# Fitting a nanobody to a helical face of a Salinisphaera DUF3253 protein

A surface made largely of short side chains is an awkward thing to bind. On this DUF3253 domain-containing protein from an unclassified Salinisphaera, the site is mostly helical, rich in alanine, and interspersed with larger aliphatic groups, hydroxyls and carboxylates. A binder has to bury the nonpolar surface without depriving the polar groups of partners.

Target sequence: MSRLEDADPIIAAIRRLTGSRGPDRTCCPSEVARRVAADDWRSAMSAVRAAAVTLACRGEIDICRGGLTLDPEAPLRGPIRLRRRGC

Starting nanobody (VHH): QVQLVESGGGLVQAGGSLRLSCAASGITSSIKTMGWYRQAPGKERELVAGIYVSFGLTYYADSVKGRFTISRDNAKNTVYLQMNSLKPEDTAVYYCAAGSPDIPSYDYWGQGTQVTVSS

Predicted structure:
């Protein structure tokens, strides 16, 4: 079960980065993109944002801007940050 | 309307090879990945292989690494799964899927093609 989800490199990278940062720190989507696509990271950005929305809708992470948690179902414009959901 | 049509399934002896094809139509820019899943009787559907359409990153379930290869043609309408060194454990219905990089919530699925590997 978890092995199949871990096989998706973007989902796995989001989980690792947000997990390592904990609920008090964020990471940006470009950090995820660079881990999975290296020099081609800009091409990965839309897929990273889509995966982040999916995980946020599932309640696994928060999508944030300026300390505020954003609604993952609303249009996400401008810079965002990703964070492990704090309990 | 996105439609996915699989072909290439069949009966093959262990150690043999098959190549599956997934012809896609109606693809939109919201589609981020395409891939192959399989479901054996009584088991949950599982990822086999995937490819990100915009930057070509491929990924595989551990059980098929080194034996299966996912690829995509230059027209980007067809995805292939080359399956080598087949084992009876690979017997399943194989589904093409397309959508977001989210398992198992891919938006679009084919009807499946049966692969049967006999010993």
């Amino acid at each position: 079960m978890s092995r199949l989800e871990d096989a998706d490199p973007i989902i796995a990278a989001i989980r690792r980065l947000t997990g390592s940062r904990g609920p008090d720190r964020t990471c940006c989507p470009s950090e995820v993109a660079r881990r999975v696509a290296a020099d081609d990271w800009r091409s990965a950005m839309s897929a990273v944002r889509a995966a982040a929305v999916t995980l946020a809708c599932r309640g696994e992470i928060d999508i944030c801007r300026g300390g505020l948690t954003l609604d993952p179902e609303a249009p996400l414009r401008g810079p965002i940050r990703l964070r492990r959901r704090g309990c | 309307q996105v439609q996915l049509v699989e072909s290439g399934g069949g009966l093959v002896q262990a150690g043999g090879s098959l190549r599956l094809s997934c012809a896609a139509s109606g693809i939109t820019s919201s589609i981020k990945t395409m891939g192959w899943y399989r479901q054996a009787p009584g088991k949950e559907r599982e990822l086999v292989a995937g490819i990100y359409v915009s930057f070509g990153l491929t990924y595989y379930a551990d059980s098929v690494k080194g034996r299966f290869t996912i690829s995509r043609d230059n027209a980007k309408n067809t995805v292939y799964l080359q399956m080598n060194s087949l084992k009876p454990e690979d017997t399943a219905v194989y589904y093409c899927a397309a959508g977001s990089p989210d398992i198992p919530s891919y938006d679009y699925w084919g009807q499946g093609t049966q692969v049967t590997v006999s010993s």

All structures and binding effects here came from computation rather than experiment. Numbering is sequential along each chain, not by an antibody scheme. A script chose the substitutions, always in the nanobody, and applied them to the template, meaning the best design so far.

At the start, the nanobody's CDR2 covered the target from Ala7 to Ile10, with further contacts between Val36 and Ala47. Binder Lys32 hydrogen-bonded to target Ser46, and CDR3 lay by target Thr54.

## 1. p.Asp102Leu

Asp102, in CDR3, rested against target Thr54. With leucine there, predicted binding improved greatly, and the variant became the template.

Leu102 itself only grazed target Glu5. Elsewhere, binder Lys32, Phe55 and Pro101 gained contacts with target Ala50, Ile10 and Ile11, respectively, while Tyr52 left target Pro9. Removing a charge may have let the neighbouring residues settle more closely.

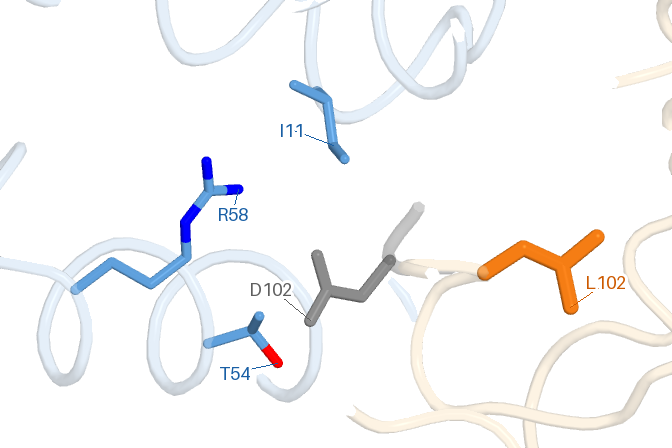
The p.Asp102Leu site by target Ile11, Thr54 and Arg58, with the old side chain gray, the new one orange and target residues blue. In every panel, a dashed line is a polar contact in that particular model; the discussion ignores those that don't recur across predictions.

## 2. p.Ser100Phe, p.Pro101Ser and p.Ile103Tyr

In CDR3, the Ser100 backbone hydrogen-bonded to target Thr54, Pro101 met target Ile11, Ala51 and Thr54, and Ile103 skimmed target Glu5, Thr54 and Arg58. The modelled variant looked like a far worse binder than the template.

It could not be placed reliably. Added bulk or the loss of proline's rigidity could have disturbed the loop, but the effects were inseparable.

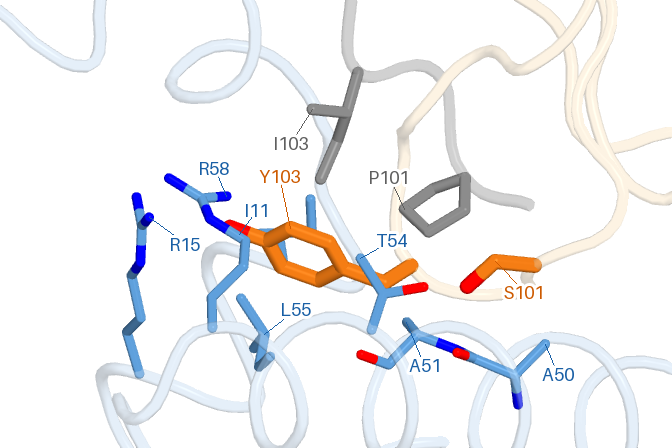
The p.Ile103Tyr and p.Pro101Ser substitutions, overlaid on the template pose near target Ile11, Ala51, Thr54 and Arg58.

## 3. p.Ser100Leu

This step changed only Ser100, whose main chain bonded to target Thr54. It yielded a binder expected to grip the target far less firmly.

No dependable binding arrangement emerged. Leucine has the same backbone groups as serine, so I suspect its branched side chain could not be accommodated.

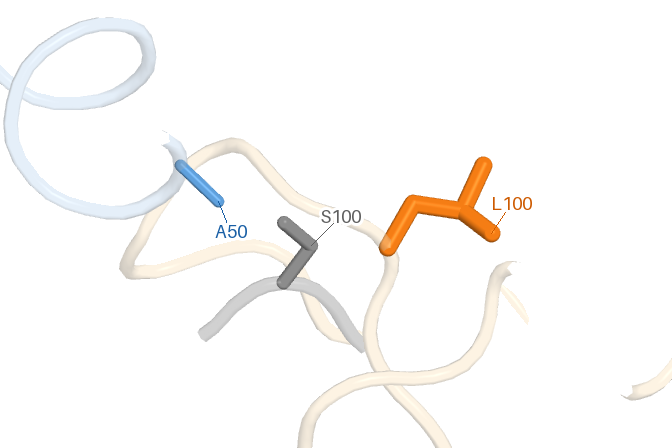
The p.Ser100Leu substitution, superimposed on the template pose beside target Ala50.

## 4. p.Ile103Arg

Ile103 made only glancing contact with target Glu5, Thr54 and Arg58. My reading of the prediction was that arginine weakened binding.

Arg103 merely brushed target Leu4 and Thr54. Binder Tyr52 regained target Pro9, but Pro101 lost target Ile11 and Thr54. The long, charged side chain apparently unsettled the loop without finding a partner.

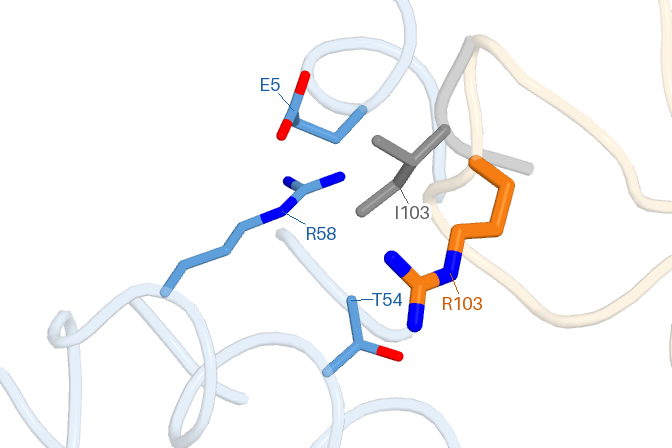
The p.Ile103Arg substitution with target Glu5, Thr54 and Arg58.

## 5. p.Ser100Phe

Here an aromatic ring replaced the hydroxyl of Ser100, the residue with the backbone bond to target Thr54. Applied to the template, this was predicted to be detrimental.

Phe100 made no persistent contact with the target. Binder Lys32 also lost target Ala47 and Ala50, and Phe55 lost target Ile10, suggesting that the ring disrupted the surrounding fit.

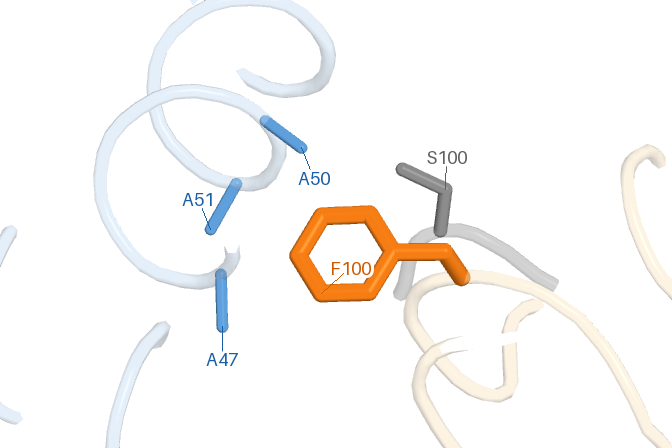
The p.Ser100Phe substitution with target Ala47, Ala50 and Ala51.

## 6. p.Ser100Arg

Next, a flexible cation replaced the same serine beside target Thr54. Relative to the template, computed binding deteriorated.

Arg100 found no lasting partner. Binder Leu102 gained target Glu5, Ile11 and Thr54, but Lys32, Pro101 and Pro104 lost target Ala47, Thr54 and Leu4, respectively. With aliphatic, aromatic and charged replacements all disfavoured, size seemed the likeliest common problem.

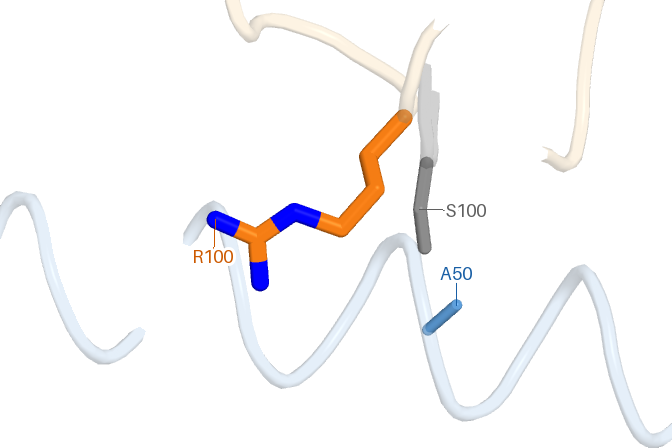
The p.Ser100Arg substitution beside target Ala50.

## 7. p.Tyr106Phe

Tyr106, in CDR3, leaned on target Thr54. In the model, the phenylalanine variant looked about as good as the template, which was retained.

Phe106 kept that contact and added target Arg58. The tyrosine hydroxyl seemed to contribute little in this pose.

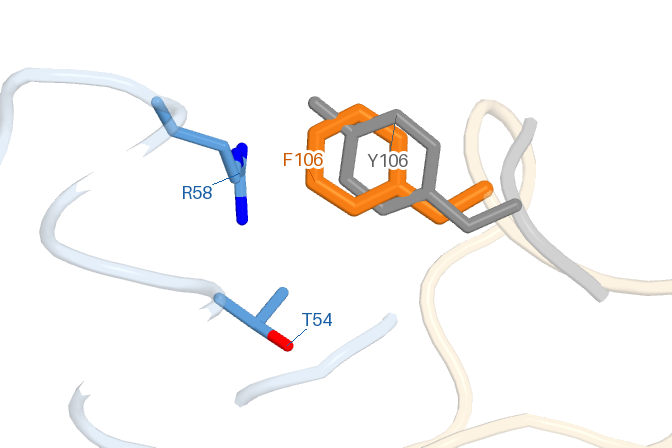
The p.Tyr106Phe substitution with target Thr54 and Arg58.

## 8. p.Phe55Asp

Phe55, in CDR2, nestled among target Ile10, Ala37, Ser43 and Ala44. Aspartate gave a binder predicted to hold the target much less firmly.

The complex had no trustworthy model. Presumably the substitution both removed a broad nonpolar contact and put a poorly solvated charge in its place, near target Asp40.

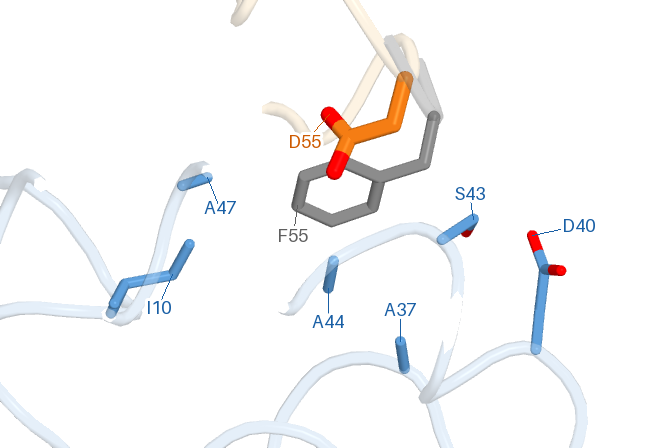
The p.Phe55Asp substitution with target Ile10, Ala37, Asp40, Ser43, Ala44 and Ala47.

## 9. p.Pro101Lys, p.Leu102Asp and p.Tyr106Arg

Within CDR3, Pro101 contacted target Ile11, Ala51 and Thr54, Leu102 grazed target Glu5, and Tyr106 met target Thr54. I took from the calculation that the combination strengthened binding, and it became the template.

The nanobody sat differently on the target. The restored Asp102 now hydrogen-bonded to target Ser46, Arg106 lay against target Leu4, and Lys101 had no consistent contact. Binder Phe55, Leu57 and Ile103 gained target Ala47, Ile10 and Ala50, respectively. Binder Lys32 left target Ala47 and Ala50, and Ser54 lost its bond to the target Ser43 backbone. The new seating probably explained the gain, which this step could not assign to any single substitution.

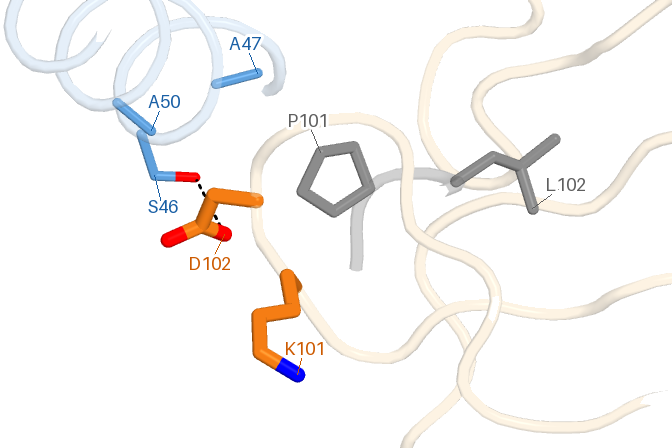
The p.Pro101Lys and p.Leu102Asp substitutions near target Ser46, Ala47 and Ala50, with the earlier binder superimposed on the new pose.

## 10. p.Tyr59Ala

Tyr59, in CDR2, lay against target Pro9. Truncating it was predicted to be roughly neutral, and the template kept its tyrosine.

Ala59 still reached that proline, so the ring appeared dispensable. Binder Ile103 gained target Glu5 and lost target Ala50, while framework Leu47 lost target Leu4.

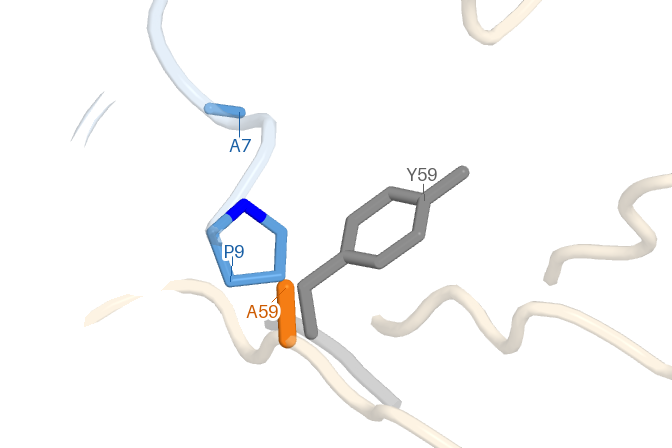
The p.Tyr59Ala substitution with target Ala7 and Pro9.

## 11. p.Arg106Phe

Binder Arg106 rested on target Leu4. With phenylalanine in its place, predicted binding declined.

Phe106 kept the leucine contact, and binder Tyr59 added target Ala7, so the contacts did not explain the decline. Arginine's charge may have suited the nearby acidic stretch of the target, though no salt bridge was evident.

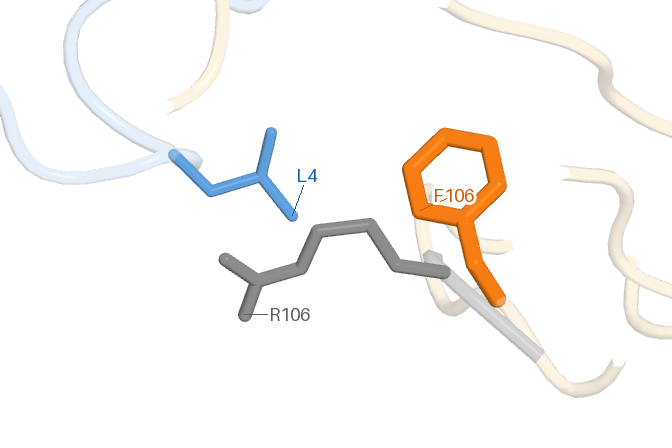
The p.Arg106Phe substitution beside target Leu4.

## 12. p.Phe55Tyr

Binder Phe55 by now spanned target Ile10, Ala37, Ser43, Ala44 and Ala47. The modelled tyrosine variant looked like a much poorer binder than the template.

Tyr55 kept only target Ser43 and Ala44, and binder Tyr52 lost target Ala47. The hydroxyl probably prevented the ring from seating fully. As with aspartate, polarity seemed unwelcome here.

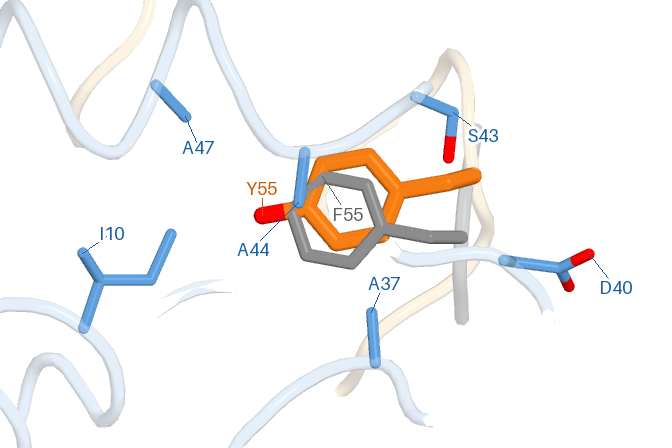
The p.Phe55Tyr substitution with target Ile10, Ala37, Asp40, Ser43, Ala44 and Ala47.

## 13. p.Tyr59Arg, p.Asp102Phe and p.Ile103Phe

Binder Tyr59 touched target Pro9, Asp102 bonded to target Ser46, and Ile103 covered target Ala50 and Ala51. Replacing them together yielded a far looser computed grip.

The binding geometry was left uncertain. Phenylalanine could not make the aspartate's hydrogen bond, but crowding or the new charge might also have contributed.

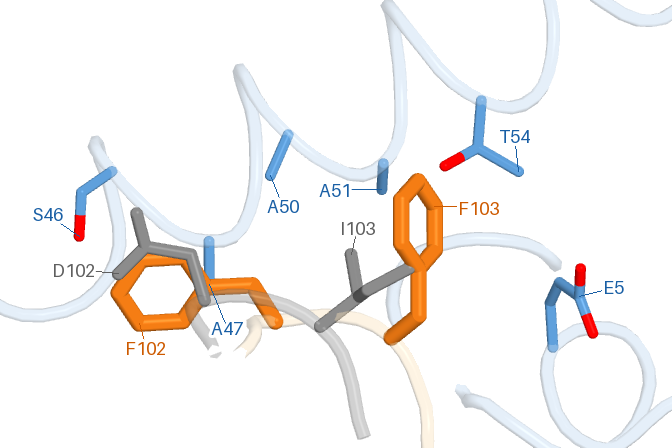
The p.Asp102Phe and p.Ile103Phe substitutions, overlaid on the template pose near target Ser46, Ala47, Ala50 and Ala51.

## 14. p.Pro104Asp

Pro104, in CDR3, sat against target Leu4 and Asp8. Judging from the prediction, aspartate weakened binding severely.

No convincing complex was obtained. A carboxylate would likely repel target Asp8 and cover the leucine poorly, and the loop also lost a backbone constraint.

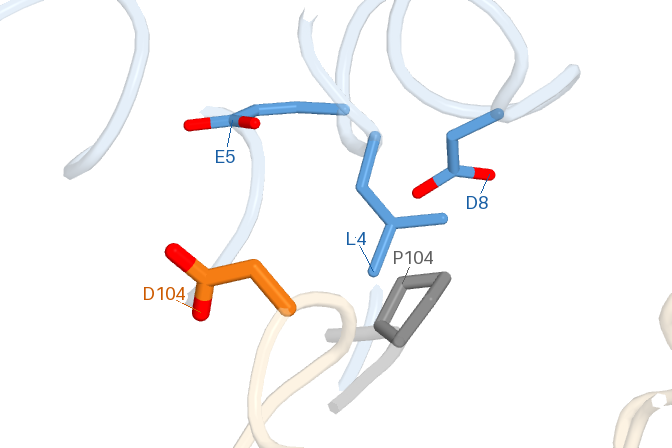
The p.Pro104Asp substitution, superimposed on the template pose near target Leu4, Glu5 and Asp8.

## 15. p.Asp102Leu

The substitution from step 1 recurred, with Asp102 now hydrogen-bonded to target Ser46. Applied to this template, it was predicted to be highly detrimental.

The variant had no well-defined placement. Its reversal since step 1 probably reflected the changed setting: aspartate had originally just rested against the target, whereas now it made a polar interaction that leucine could not replace.

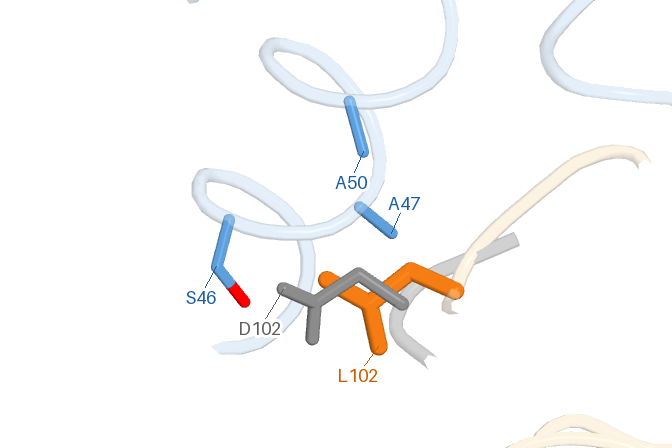
The p.Asp102Leu substitution with target Ser46, Ala47 and Ala50.

## 16. p.Ser54Lys

Binder Ser54, in CDR2, only skimmed target Asp40 and Ser43. With lysine there, modelled binding improved, and the variant became the template.

Lys54 made fuller contact with target Ser43, and binder Tyr59 gained target Ala7. The longer side chain plausibly closed a gap. Attraction to target Asp40 may have helped, although no salt bridge appeared.

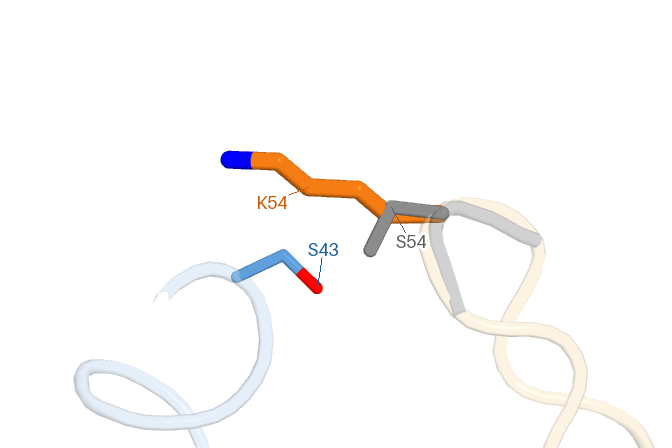
The p.Ser54Lys substitution beside target Ser43.

## 17. p.Leu57Phe

Leu57, in CDR2, fitted against target Pro9, Ile10 and Val36. Computationally, the phenylalanine variant looked like a far worse binder than the template.

Its position on the target could not be established. Both residues are hydrophobic, so the larger, flat ring was probably the wrong shape.

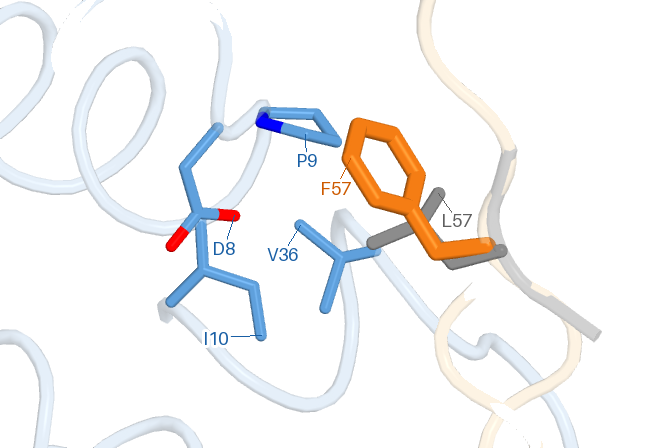
The p.Leu57Phe substitution, overlaid on the template pose near target Asp8, Pro9, Ile10 and Val36.

## 18. p.Ser105Val

Ser105, in CDR3, lightly brushed target Leu4. Valine produced a binder expected to hold on much less firmly.

Val105 reached target Met1 and binder Asp102 gained target Ala47, but Leu57 lost target Ile10 and Arg106 lost target Leu4. Branching next to the backbone may have distorted the loop, although the contacts only partly explained so large an effect.

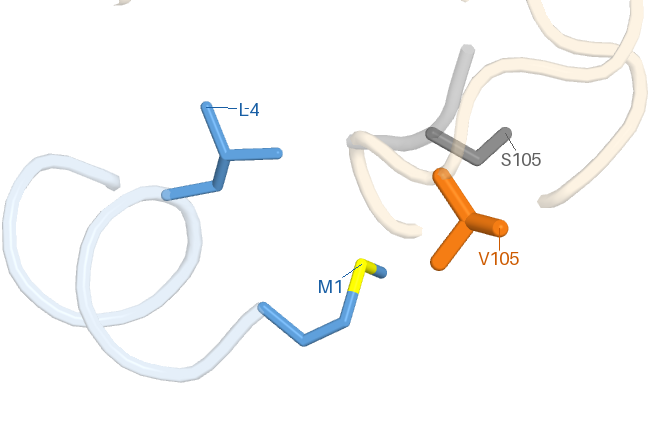
The p.Ser105Val substitution with target Met1 and Leu4.

## The resulting design

The best design was the template from step 16, predicted to bind far better than the starting nanobody and with a confidently modelled interface. It carried p.Ser54Lys, p.Pro101Lys and p.Tyr106Arg, with position 102 back at aspartate.

Final sequence: QVQLVESGGGLVQAGGSLRLSCAASGITSSIKTMGWYRQAPGKERELVAGIYVKFGLTYYADSVKGRFTISRDNAKNTVYLQMNSLKPEDTAVYYCAAGSKDIPSRDYWGQGTQVTVSS

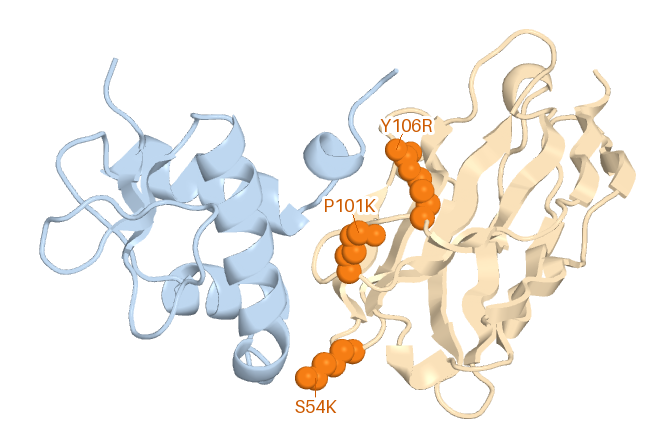
The whole final complex, with the target pale blue, the binder pale orange and side chains differing from the start as orange spheres.

## What the target asks of a binder

The predictions favoured a closely fitted, nonpolar CDR2 core: Phe55 against target Ile10, Ala37, Ser43, Ala44 and Ala47, and Leu57 against target Pro9, Ile10 and Val36. Alongside, binder Tyr52, never varied, hydrogen-bonded to target Asp8. At the edge, lysine was preferred to serine at binder position 54, while position 59 tolerated alanine.

In CDR3, the final pose favoured aspartate at 102 beside target Ser46, though their hydrogen bond was no longer evident in the final model. Binder Ile103 covered target Ala50 and Ala51. Target Leu4 was enclosed by binder Pro104 and Arg106, both preferred to the alternatives tried in that pose, together with framework Tyr37 and Leu47.

The predictions argued against polar groups at binder position 55, phenylalanine at 57, a carboxylate at 104, valine at 105 and, in the earlier pose, bulk at 100 or arginine at 103. Leucine at 102 was favoured in one setting and strongly disfavoured in the other, so such preferences need rechecking whenever the nanobody changes its seating.